# Editing a minibinder against a Schlafen AlbA-2 domain-containing protein

The target was a Schlafen AlbA-2 domain-containing protein from an unclassified Brachybacterium.

Target sequence: METQELVDDLRRRGVETTRVELKAAAGGLPKSTVETLSAFANARGGTLLLDIDNDLRPVDADVEALRDALSRMASTDLVPPLRGEIDIEVIDGKHRIVRFDVPEVPLEDKPCYVSTRGRYHGSFIRSGEGDHRLTRR

Starting binder: DDDVGLMVSPDTGIMVFLEPGPSDEEIERAVEVAVEEARKHGVRDAEARARRAAAESLRRLGRDKVIIRVPIR

Co-folded model of the target and the binder:
């Protein structure tokens, strides 16, 4: 789906789906974004939009810096690294946002986890709560 | 901590994963975890499905990567 159409659809339906995440990122890429990437990769994938808030208002952050930070995060902070293009898109004829369509990793590559936290503490799932668990010893 | 990781959601189902190279006992324990979770979610034939998933994982991925997935939708 083209980015303008996606944003228009979200404005009509709201952002209640578990497959689209919006982050204003006005102060830069939040560190918690890596958890969102892990969760999308471990489930059915999803779309991350930066420089747009949950009221679907553009924020005017530094989108090139956000794209570059997201690219580094996707390639260096996760095991396995995530593939895919991270694009700067124009919406409403003038506002720039960042879009990343995060793929589901193949089953053999799951869990996709935050490298510094390990497989158990660094693996996330998106189900409205963002949950992962260790079981008993 | 333990050698068994557990993820549960409507989108993924029940997913149980092990550190690489598990023993037969560790695989059996992972199956039991998957069965327990599947039963909590009302999955029919939970034991048969979990054992089938474990066998498929071993066939496709070997012992270096054991992942048991049981859908719950």
């Amino acid at each position: 789906m083209e980015t303008q159409e996606l944003v228009d659809d979200l404005r009509r339906r709201g952002v209640e789906t578990t497959r689209v995440e919006l982050k204003a990122a006005a102060g830069g890429l939040p560190k918690s974004t890596v958890e969102t990437l892990s969760a999308f990769a471990n489930a059915r994938g999803g779309t991350l939009l930066l420089d747009i808030d949950n009221d679907l208002r553009p924020v005017d952050a530094d989108v090139e810096a956000l794209r570059d930070a997201l690219s580094r995060m996707a390639s260096t902070d996760l095991v396995p690294p995530l593939r895919g293009e991270i694009d700067i898109e124009v919406i409403d004829g003038k506002h720039r946002i960042v879009r990343f369509d995060v793929p589901e990793v193949p089953l053999e590559d799951k869990p996709c986890y935050v490298s510094t936290r390990g497989r158990y503490h660094g693996s996330f799932i998106r189900s409205g709560e963002g949950d992962h668990r260790l079981t008993r010893r | 901590d333990d050698d068994v990781g557990l993820m549960v959601s409507p989108d993924t189902g029940i997913m149980v994963f092990l550190e690489p190279g598990p023993s037969d006992e560790e695989i059996e324990r992972a199956v039991e975890v998957a069965v327990e979770e599947a039963r909590k979610h009302g999955v029919r034939d939970a034991e048969a499905r979990a054992r089938r998933a474990a066998a498929e994982s071993l066939r496709r991925l070997g012992r270096d990567k054991v992942i048991i997935r049981v859908p719950i939708r």

All structures and binding outcomes described here were computed, and none was measured by experiment.

## Step 1: tryptophan in place of Asp2

The binder's Asp2, in a loop, only grazed the target's Arg137. On this prediction, tryptophan there would leave binding about the same as in the parent, the best design so far. The ring merely brushed the target's Thr135 and Arg136, apparently finding little surface to cover, and the edit was dropped.

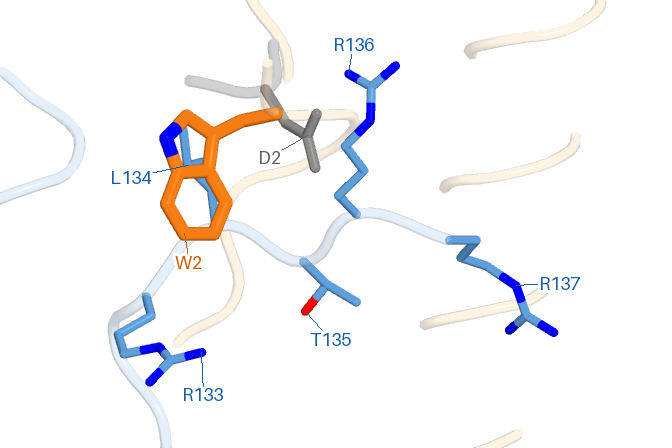
Tryptophan in place of Asp2 near target residues Thr135 to Arg137, with the old side chain gray, the new one orange and the target's residues blue. Dashes in these pictures mark polar contacts in a single prediction; the discussion ignores those that don't recur across predictions.

## Step 2: aspartate in place of Arg29

Arg29, in the binder's first helix, hydrogen-bonded to the backbone of the target's Arg137. Following the edit to aspartate, the modelled complex was about equally stable. The shorter, acidic side chain made no lasting contact, which suggested that the lost bond had been worth little. The parent stayed.

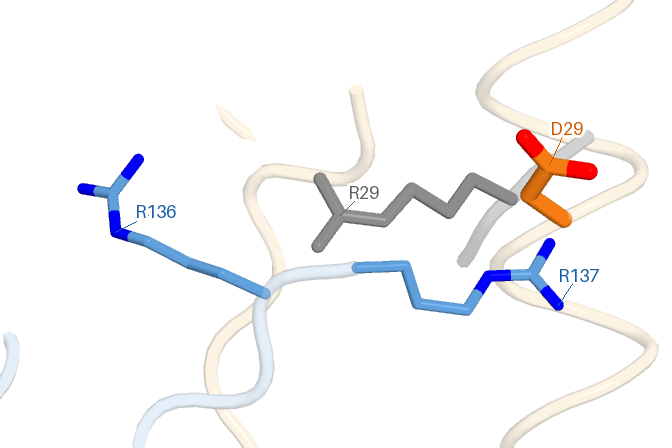
Aspartate in place of Arg29, with the target's Arg136 and Arg137.

## Step 3: alanine in place of Val33

Val33, in the same binder helix, had no consistent contact with the target. With alanine there, the binder was predicted to be about as tight as the parent. Ala33 lay just within reach of the target's Arg137, probably too marginally to matter, and was not retained.

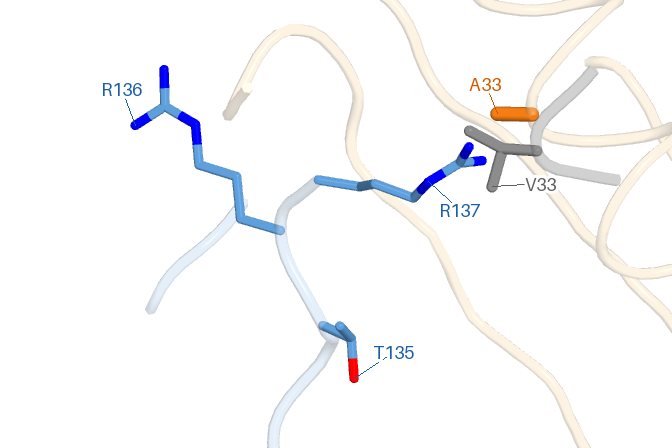
Alanine in place of Val33, with target residues Thr135 to Arg137.

## Step 4: histidine in place of Arg29

Histidine was next tried at the binder's Arg29, the hydrogen-bond partner of the target's Arg137 backbone. The variant showed essentially unchanged predicted binding. Like aspartate, histidine formed no persistent contact, again implying that the bond was dispensable. The parent kept its arginine.

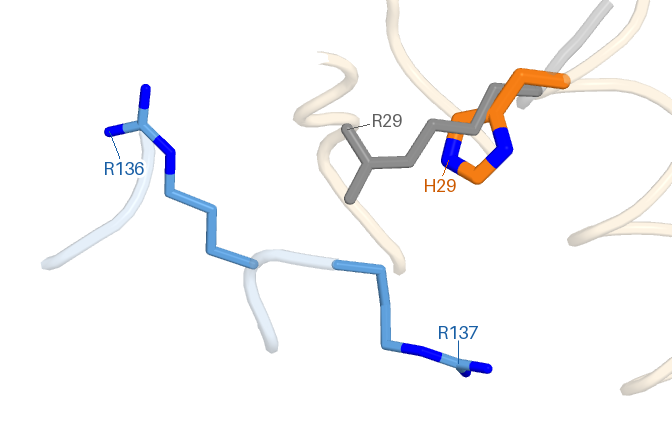
Histidine in place of Arg29, with the target's Arg136 and Arg137.

## Step 5: leucine in place of Ile67

Ile67, on the binder's third strand, rested against the target's Leu107. All told, the leucine variant was expected to bind much as the parent did, and it was set aside. Leu67 kept that contact and also reached the target's Lys110, while the binder's Glu19 lost a hydrogen bond to the target's Tyr120. Either aliphatic isomer seemed to suit the nonpolar Leu107.

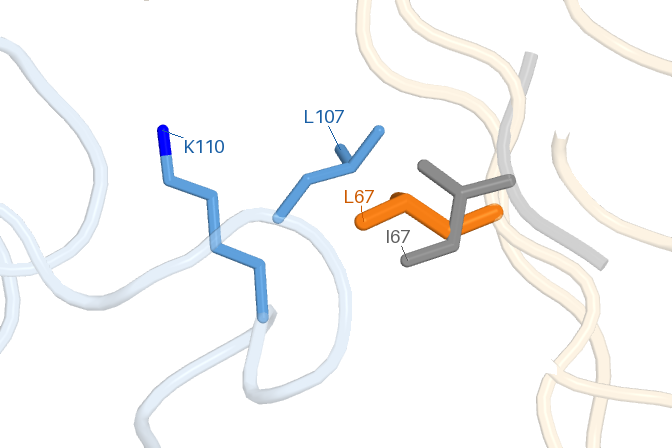
Leucine in place of Ile67, with the target's Leu107 and Lys110.

## Step 6: glutamate in place of Pro10

Pro10, in the loop after the binder's first strand, lightly touched the target's Ser127. Against the parent, glutamate won on predicted binding and was carried forward. Glu10 made no sustained contact, so the contacts did not explain the gain. Removing proline's backbone constraint may have let the loop settle better.

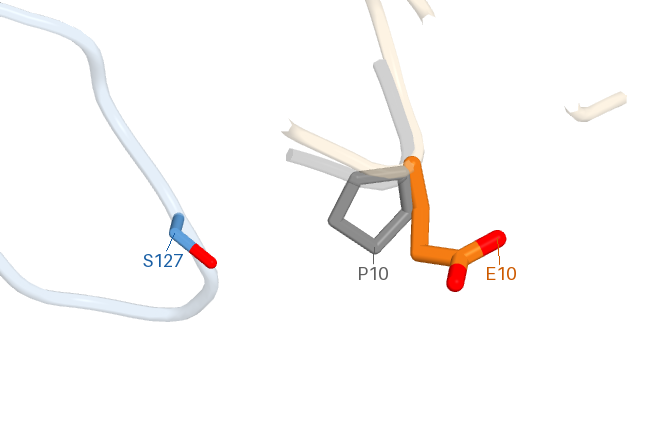
Glutamate in place of Pro10, with the target's Ser127.

## Step 7: tryptophan in place of Lys65

The binder's Lys65, in a loop, lay along the target's Glu108 and hydrogen-bonded to its backbone. On this prediction, tryptophan there would make binding much weaker. The variant could not be placed reliably on the target and was discarded. A rigid, bulky ring probably made a poor substitute for a flexible cation beside the target's acidic Glu108 and Asp109.

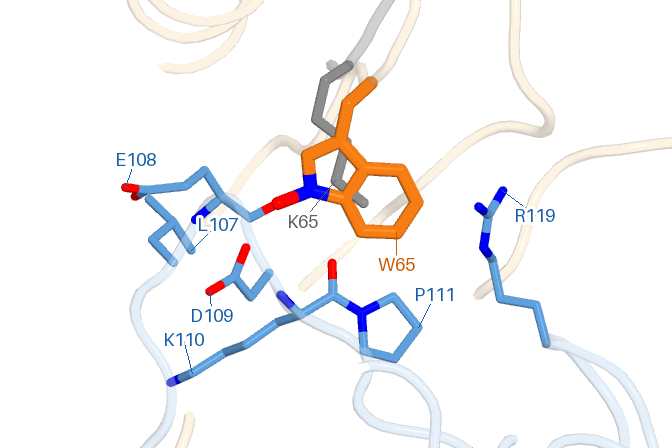
Tryptophan in place of Lys65, with target residues Leu107 to Pro111 and Arg119.

## Step 8: tryptophan in place of Asp2, with Glu10 present

Tryptophan was tried again at the binder's Asp2, which still only skimmed the target's Arg137. Following this edit, the computed complex was about as stable as before. Trp2 made glancing contact with the target's Thr135 and Arg137, so the position still looked peripheral, and the parent stood.

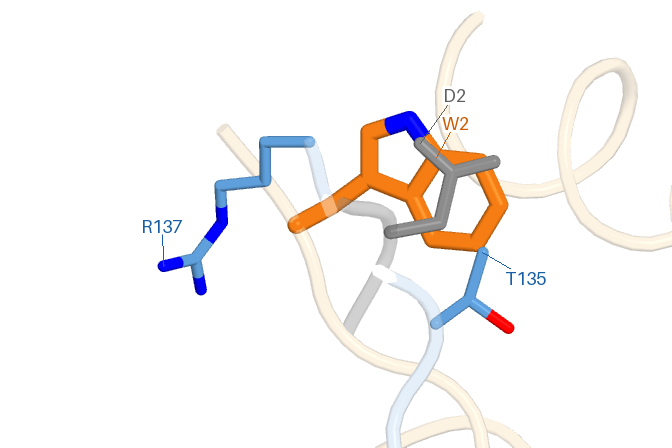
Tryptophan in place of Asp2 near the target's Thr135 and Arg137, with the old binder overlaid on the new pose.

## Step 9: glutamine in place of Lys65

Glutamine was substituted for the binder's Lys65, which leaned on the target's Glu108 and bonded to its backbone. The resulting binder was predicted to be looser than the parent and was not kept. Gln65 hydrogen-bonded to the backbone at the target's Glu108 and Lys110 but no longer nestled against Glu108. Together with the tryptophan result, this suggested that lysine's charge or long, slender chain mattered beyond hydrogen bonding.

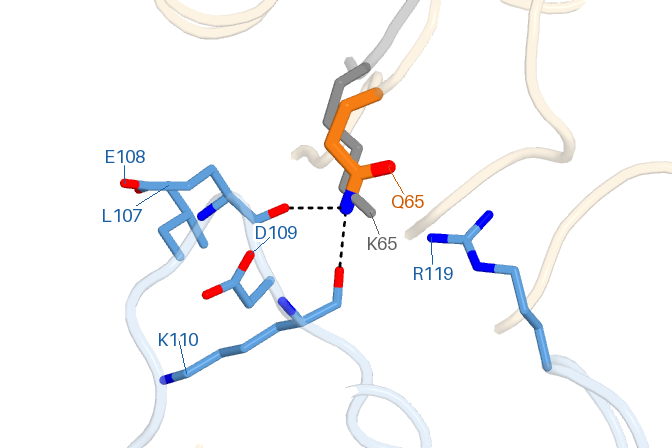
Glutamine in place of Lys65, with target residues Leu107 to Lys110 and Arg119.

## Step 10: phenylalanine in place of Thr12

Thr12, on the binder's second strand, sat against the target's Ala43. The phenylalanine variant showed far poorer predicted binding and was abandoned. No dependable pose emerged, possibly because the space beside Ala43 could not take an aromatic ring.

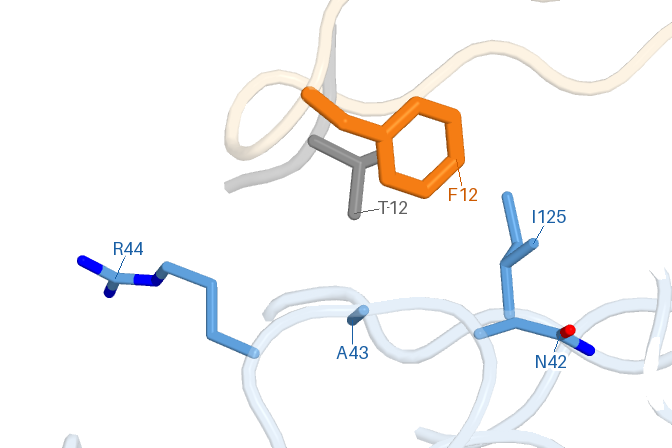
Phenylalanine in place of Thr12, with the target's Asn42, Ala43, Arg44 and Ile125.

## Step 11: leucine in place of Phe17

Phe17, also on the binder's second strand, lay against the target's Lys110, Pro111 and Leu134. All told, the leucine variant was predicted to bind much more weakly, and the parent remained. Its position on the target was uncertain. Leucine, though hydrophobic, presumably could not cover this patch as the flat phenyl ring had.

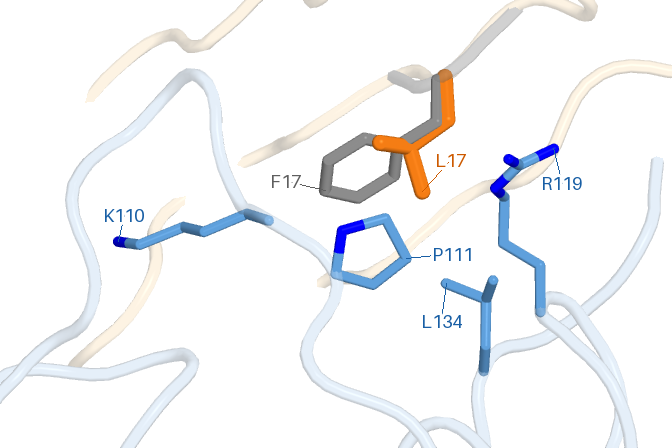
Leucine in place of Phe17, with the target's Lys110, Pro111, Arg119 and Leu134.

## Step 12: glutamate in place of Arg69

Arg69, on the binder's third strand, touched the target's Leu107 but also brought its positive charge close to the target's Arg44. Against the parent, glutamate won by a wide margin on predicted binding and became part of the new parent.

Glu69 preserved the Leu107 contact without the like-charge pairing. The binder's Thr12 now met the target's Arg44, and its Glu10 hydrogen-bonded to the target's Ser127, although some contacts of the binder's Met7 and Lys65 lapsed. Relief of repulsion was the likeliest reason for the gain, since Glu69 showed no salt bridge.

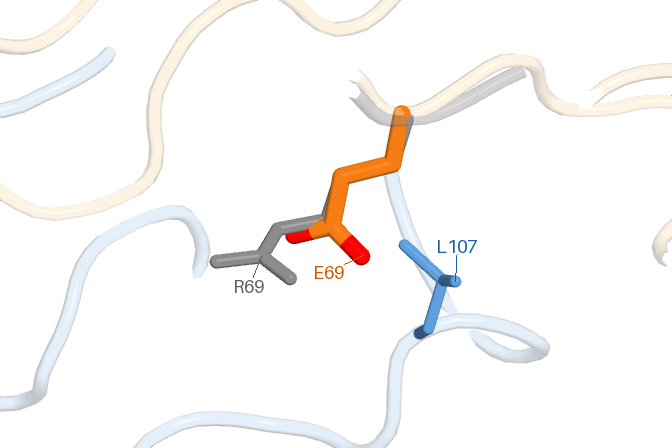
Glutamate in place of Arg69, with the target's Leu107.

## Step 13: valine in place of Leu6 and leucine in place of Met15

Leu6, on the binder's first strand, paired backbone to backbone with the target's Thr135 and touched both Thr135 and Arg137. Met15, on the second strand, loosely bordered the target's Asn42, Leu107, Lys110 and Ile125. On this prediction, valine and leucine together would make binding stronger, and both were carried forward.

Val6 kept the pairing and the Arg137 contact and added backbone hydrogen bonding to Thr135, while Leu15 had the same faint contacts as methionine. The binder's Met7 regained the target's Ser123 and Phe124. Valine's preference for strands may have helped, but neither edit was tested alone.

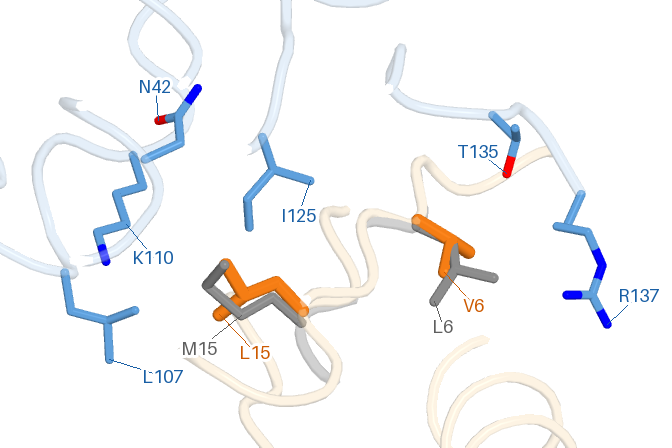
Valine in place of Leu6 and leucine in place of Met15, with the target's Asn42, Leu107, Lys110, Ile125, Thr135 and Arg137.

## Step 14: tryptophan in place of Phe17

Tryptophan was tried at the binder's Phe17, which still covered the target's Lys110, Pro111 and Leu134. Following the edit, the modelled complex was far less stable, so phenylalanine stayed. Trp17 kept Pro111 but traded the others for the target's Arg119, Tyr120 and Ser123. The binder's Val4 and Val6 lost their backbone pairing with the target's Arg137 and Thr135, as though the larger ring had levered the first strand away.

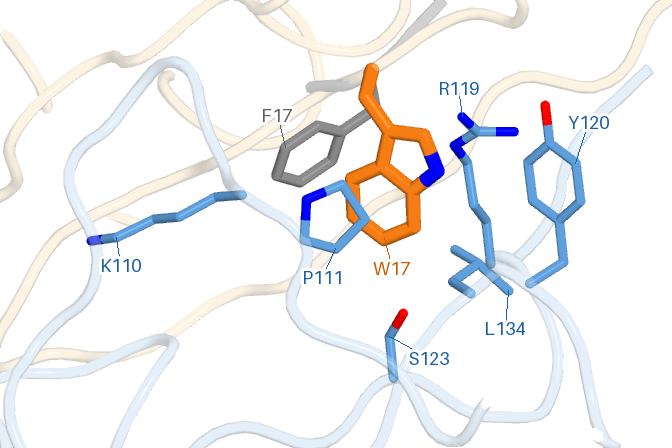
Tryptophan in place of Phe17, with the target's Lys110, Pro111, Arg119, Tyr120, Ser123 and Leu134.

## Step 15: aspartate in place of Thr12

In this parent, the binder's Thr12 made only slight contact with the target's Ala43, Arg44 and Ile125. With aspartate there, the binder was predicted to be far looser, and the edit was rejected. Asp12 touched Ala43 and formed a salt bridge with Arg44, so the contacts did not account for the loss. Both aspartate and phenylalanine lack threonine's beta branch, which may have supported the strand.

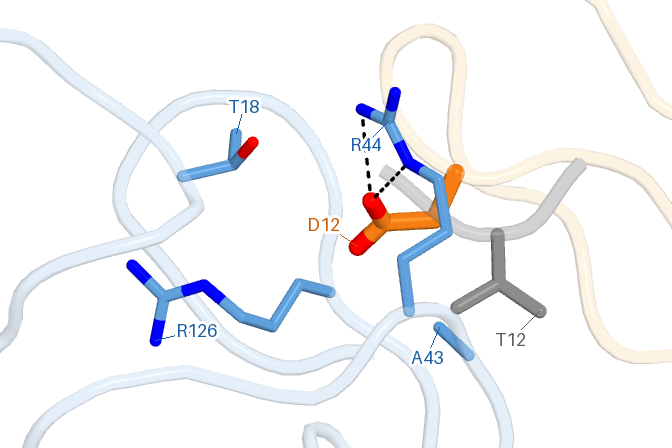
Aspartate in place of Thr12 near the target's Thr18, Ala43, Arg44 and Arg126, with the old binder overlaid on the new pose.

## Step 16: alanine in place of Pro20 and aspartate in place of Val33

The binder's Pro20, in a loop, brushed the target's Arg119, and its helical Val33 by now rested on the target's Arg137. The double variant showed much poorer predicted binding and was dropped.

Ala20 made no regular contact. Asp33 formed a salt bridge with Arg137, but the binder's Val6 lost contact with that arginine, and its Asp3 lost a salt bridge to the target's Arg136. The new ion pair may have disturbed its neighbours, or the loop may have needed proline's rigidity; the two effects could not be separated.

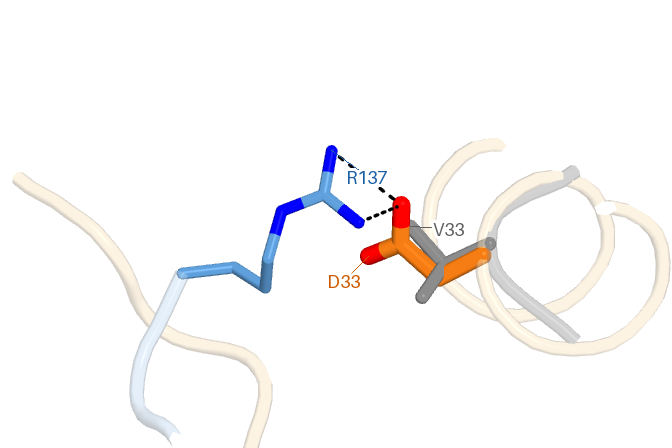
Aspartate in place of Val33, with the target's Arg137.

## Step 17: threonine in place of Val6 and histidine in place of Phe17

The binder's Val6 paired with the target's Thr135 and touched Arg137, while its Phe17 spanned the target's Lys110, Pro111 and Leu134. All told, the variant with threonine and histidine was expected to bind far more weakly, and the parent was retained.

Thr6 kept the backbone pairing but lost Arg137. His17 exchanged Lys110 for the target's Arg119 and Tyr120. Both edits added polarity where nonpolar contact seemed useful, though neither could be blamed alone.

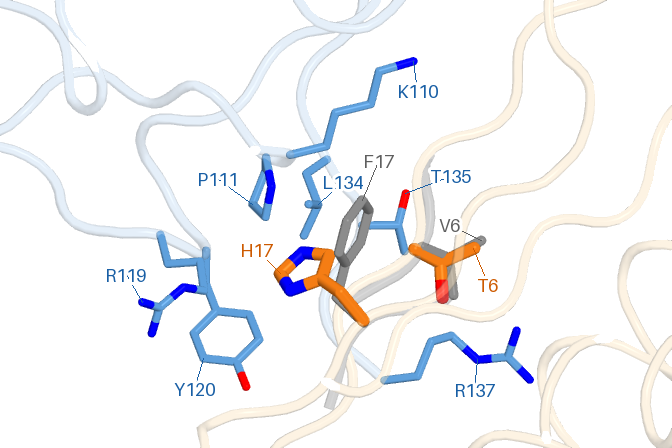
Threonine in place of Val6 and histidine in place of Phe17, with the target's Lys110, Pro111, Arg119, Tyr120, Leu134, Thr135 and Arg137.

## Step 18: histidine in place of Met7 and phenylalanine in place of Val8

On the binder's first strand, Met7 fitted among the target's Asn42, Ser123, Phe124, Ile125 and Leu134, while Val8 just reached the target's Ile125 and Ser127. Against the parent, the pair of edits lost heavily on predicted binding and was discarded. The variant had no trustworthy pose. Histidine may have fitted poorly where flexible methionine had lain, or phenylalanine may have crowded the strand.

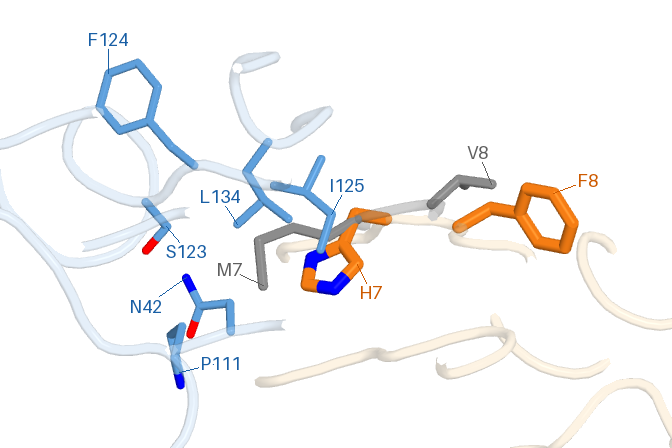
Histidine in place of Met7 and phenylalanine in place of Val8, with the target's Asn42, Pro111, Ser123, Phe124, Ile125 and Leu134.

## The final design

The best design came from step 13 and carried Val6, Glu10, Leu15 and Glu69. Its interface was modelled with confidence, and its predicted binding was far better than that of the starting binder.

Final binder: DDDVGVMVSEDTGILVFLEPGPSDEEIERAVEVAVEEARKHGVRDAEARARRAAAESLRRLGRDKVIIEVPIR

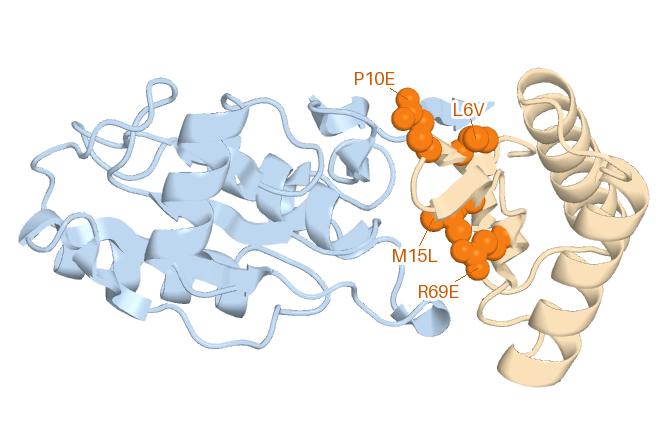
The whole final complex, with the target pale blue, the binder pale orange and the side chains that differ from the start as orange spheres.

## What the target wants from a binder

The predictions favored a binder strand paired through Val4 and Val6 with the backbone of the target's Arg137 and Thr135, with flexible, nonpolar Met7 set against the target's Phe124, Ile125 and Leu134. Near the target's Pro111 they favored phenylalanine at binder position 17 over smaller or larger side chains. The target's Leu107 suited an aliphatic residue at position 67, and its Glu108 suited lysine at 65.

Acidic binder residues faced the target's arginines: Asp3 met Arg136, Glu19 met Arg119, and Glu36 and Glu37 met Arg137. The predictions also preferred glutamate to arginine at binder position 69, glutamate to proline at 10, and threonine to either alternative at 12, while positions 2 and 29 tolerated the edits tried.

They argued against positive charge at binder position 69, near the target's Arg44, and against bulky rings at 12 and 65. They also gave no reason to trust a new salt bridge for its own sake, since those made by the binder's Asp12 and Asp33 both came in variants with much weaker predicted binding.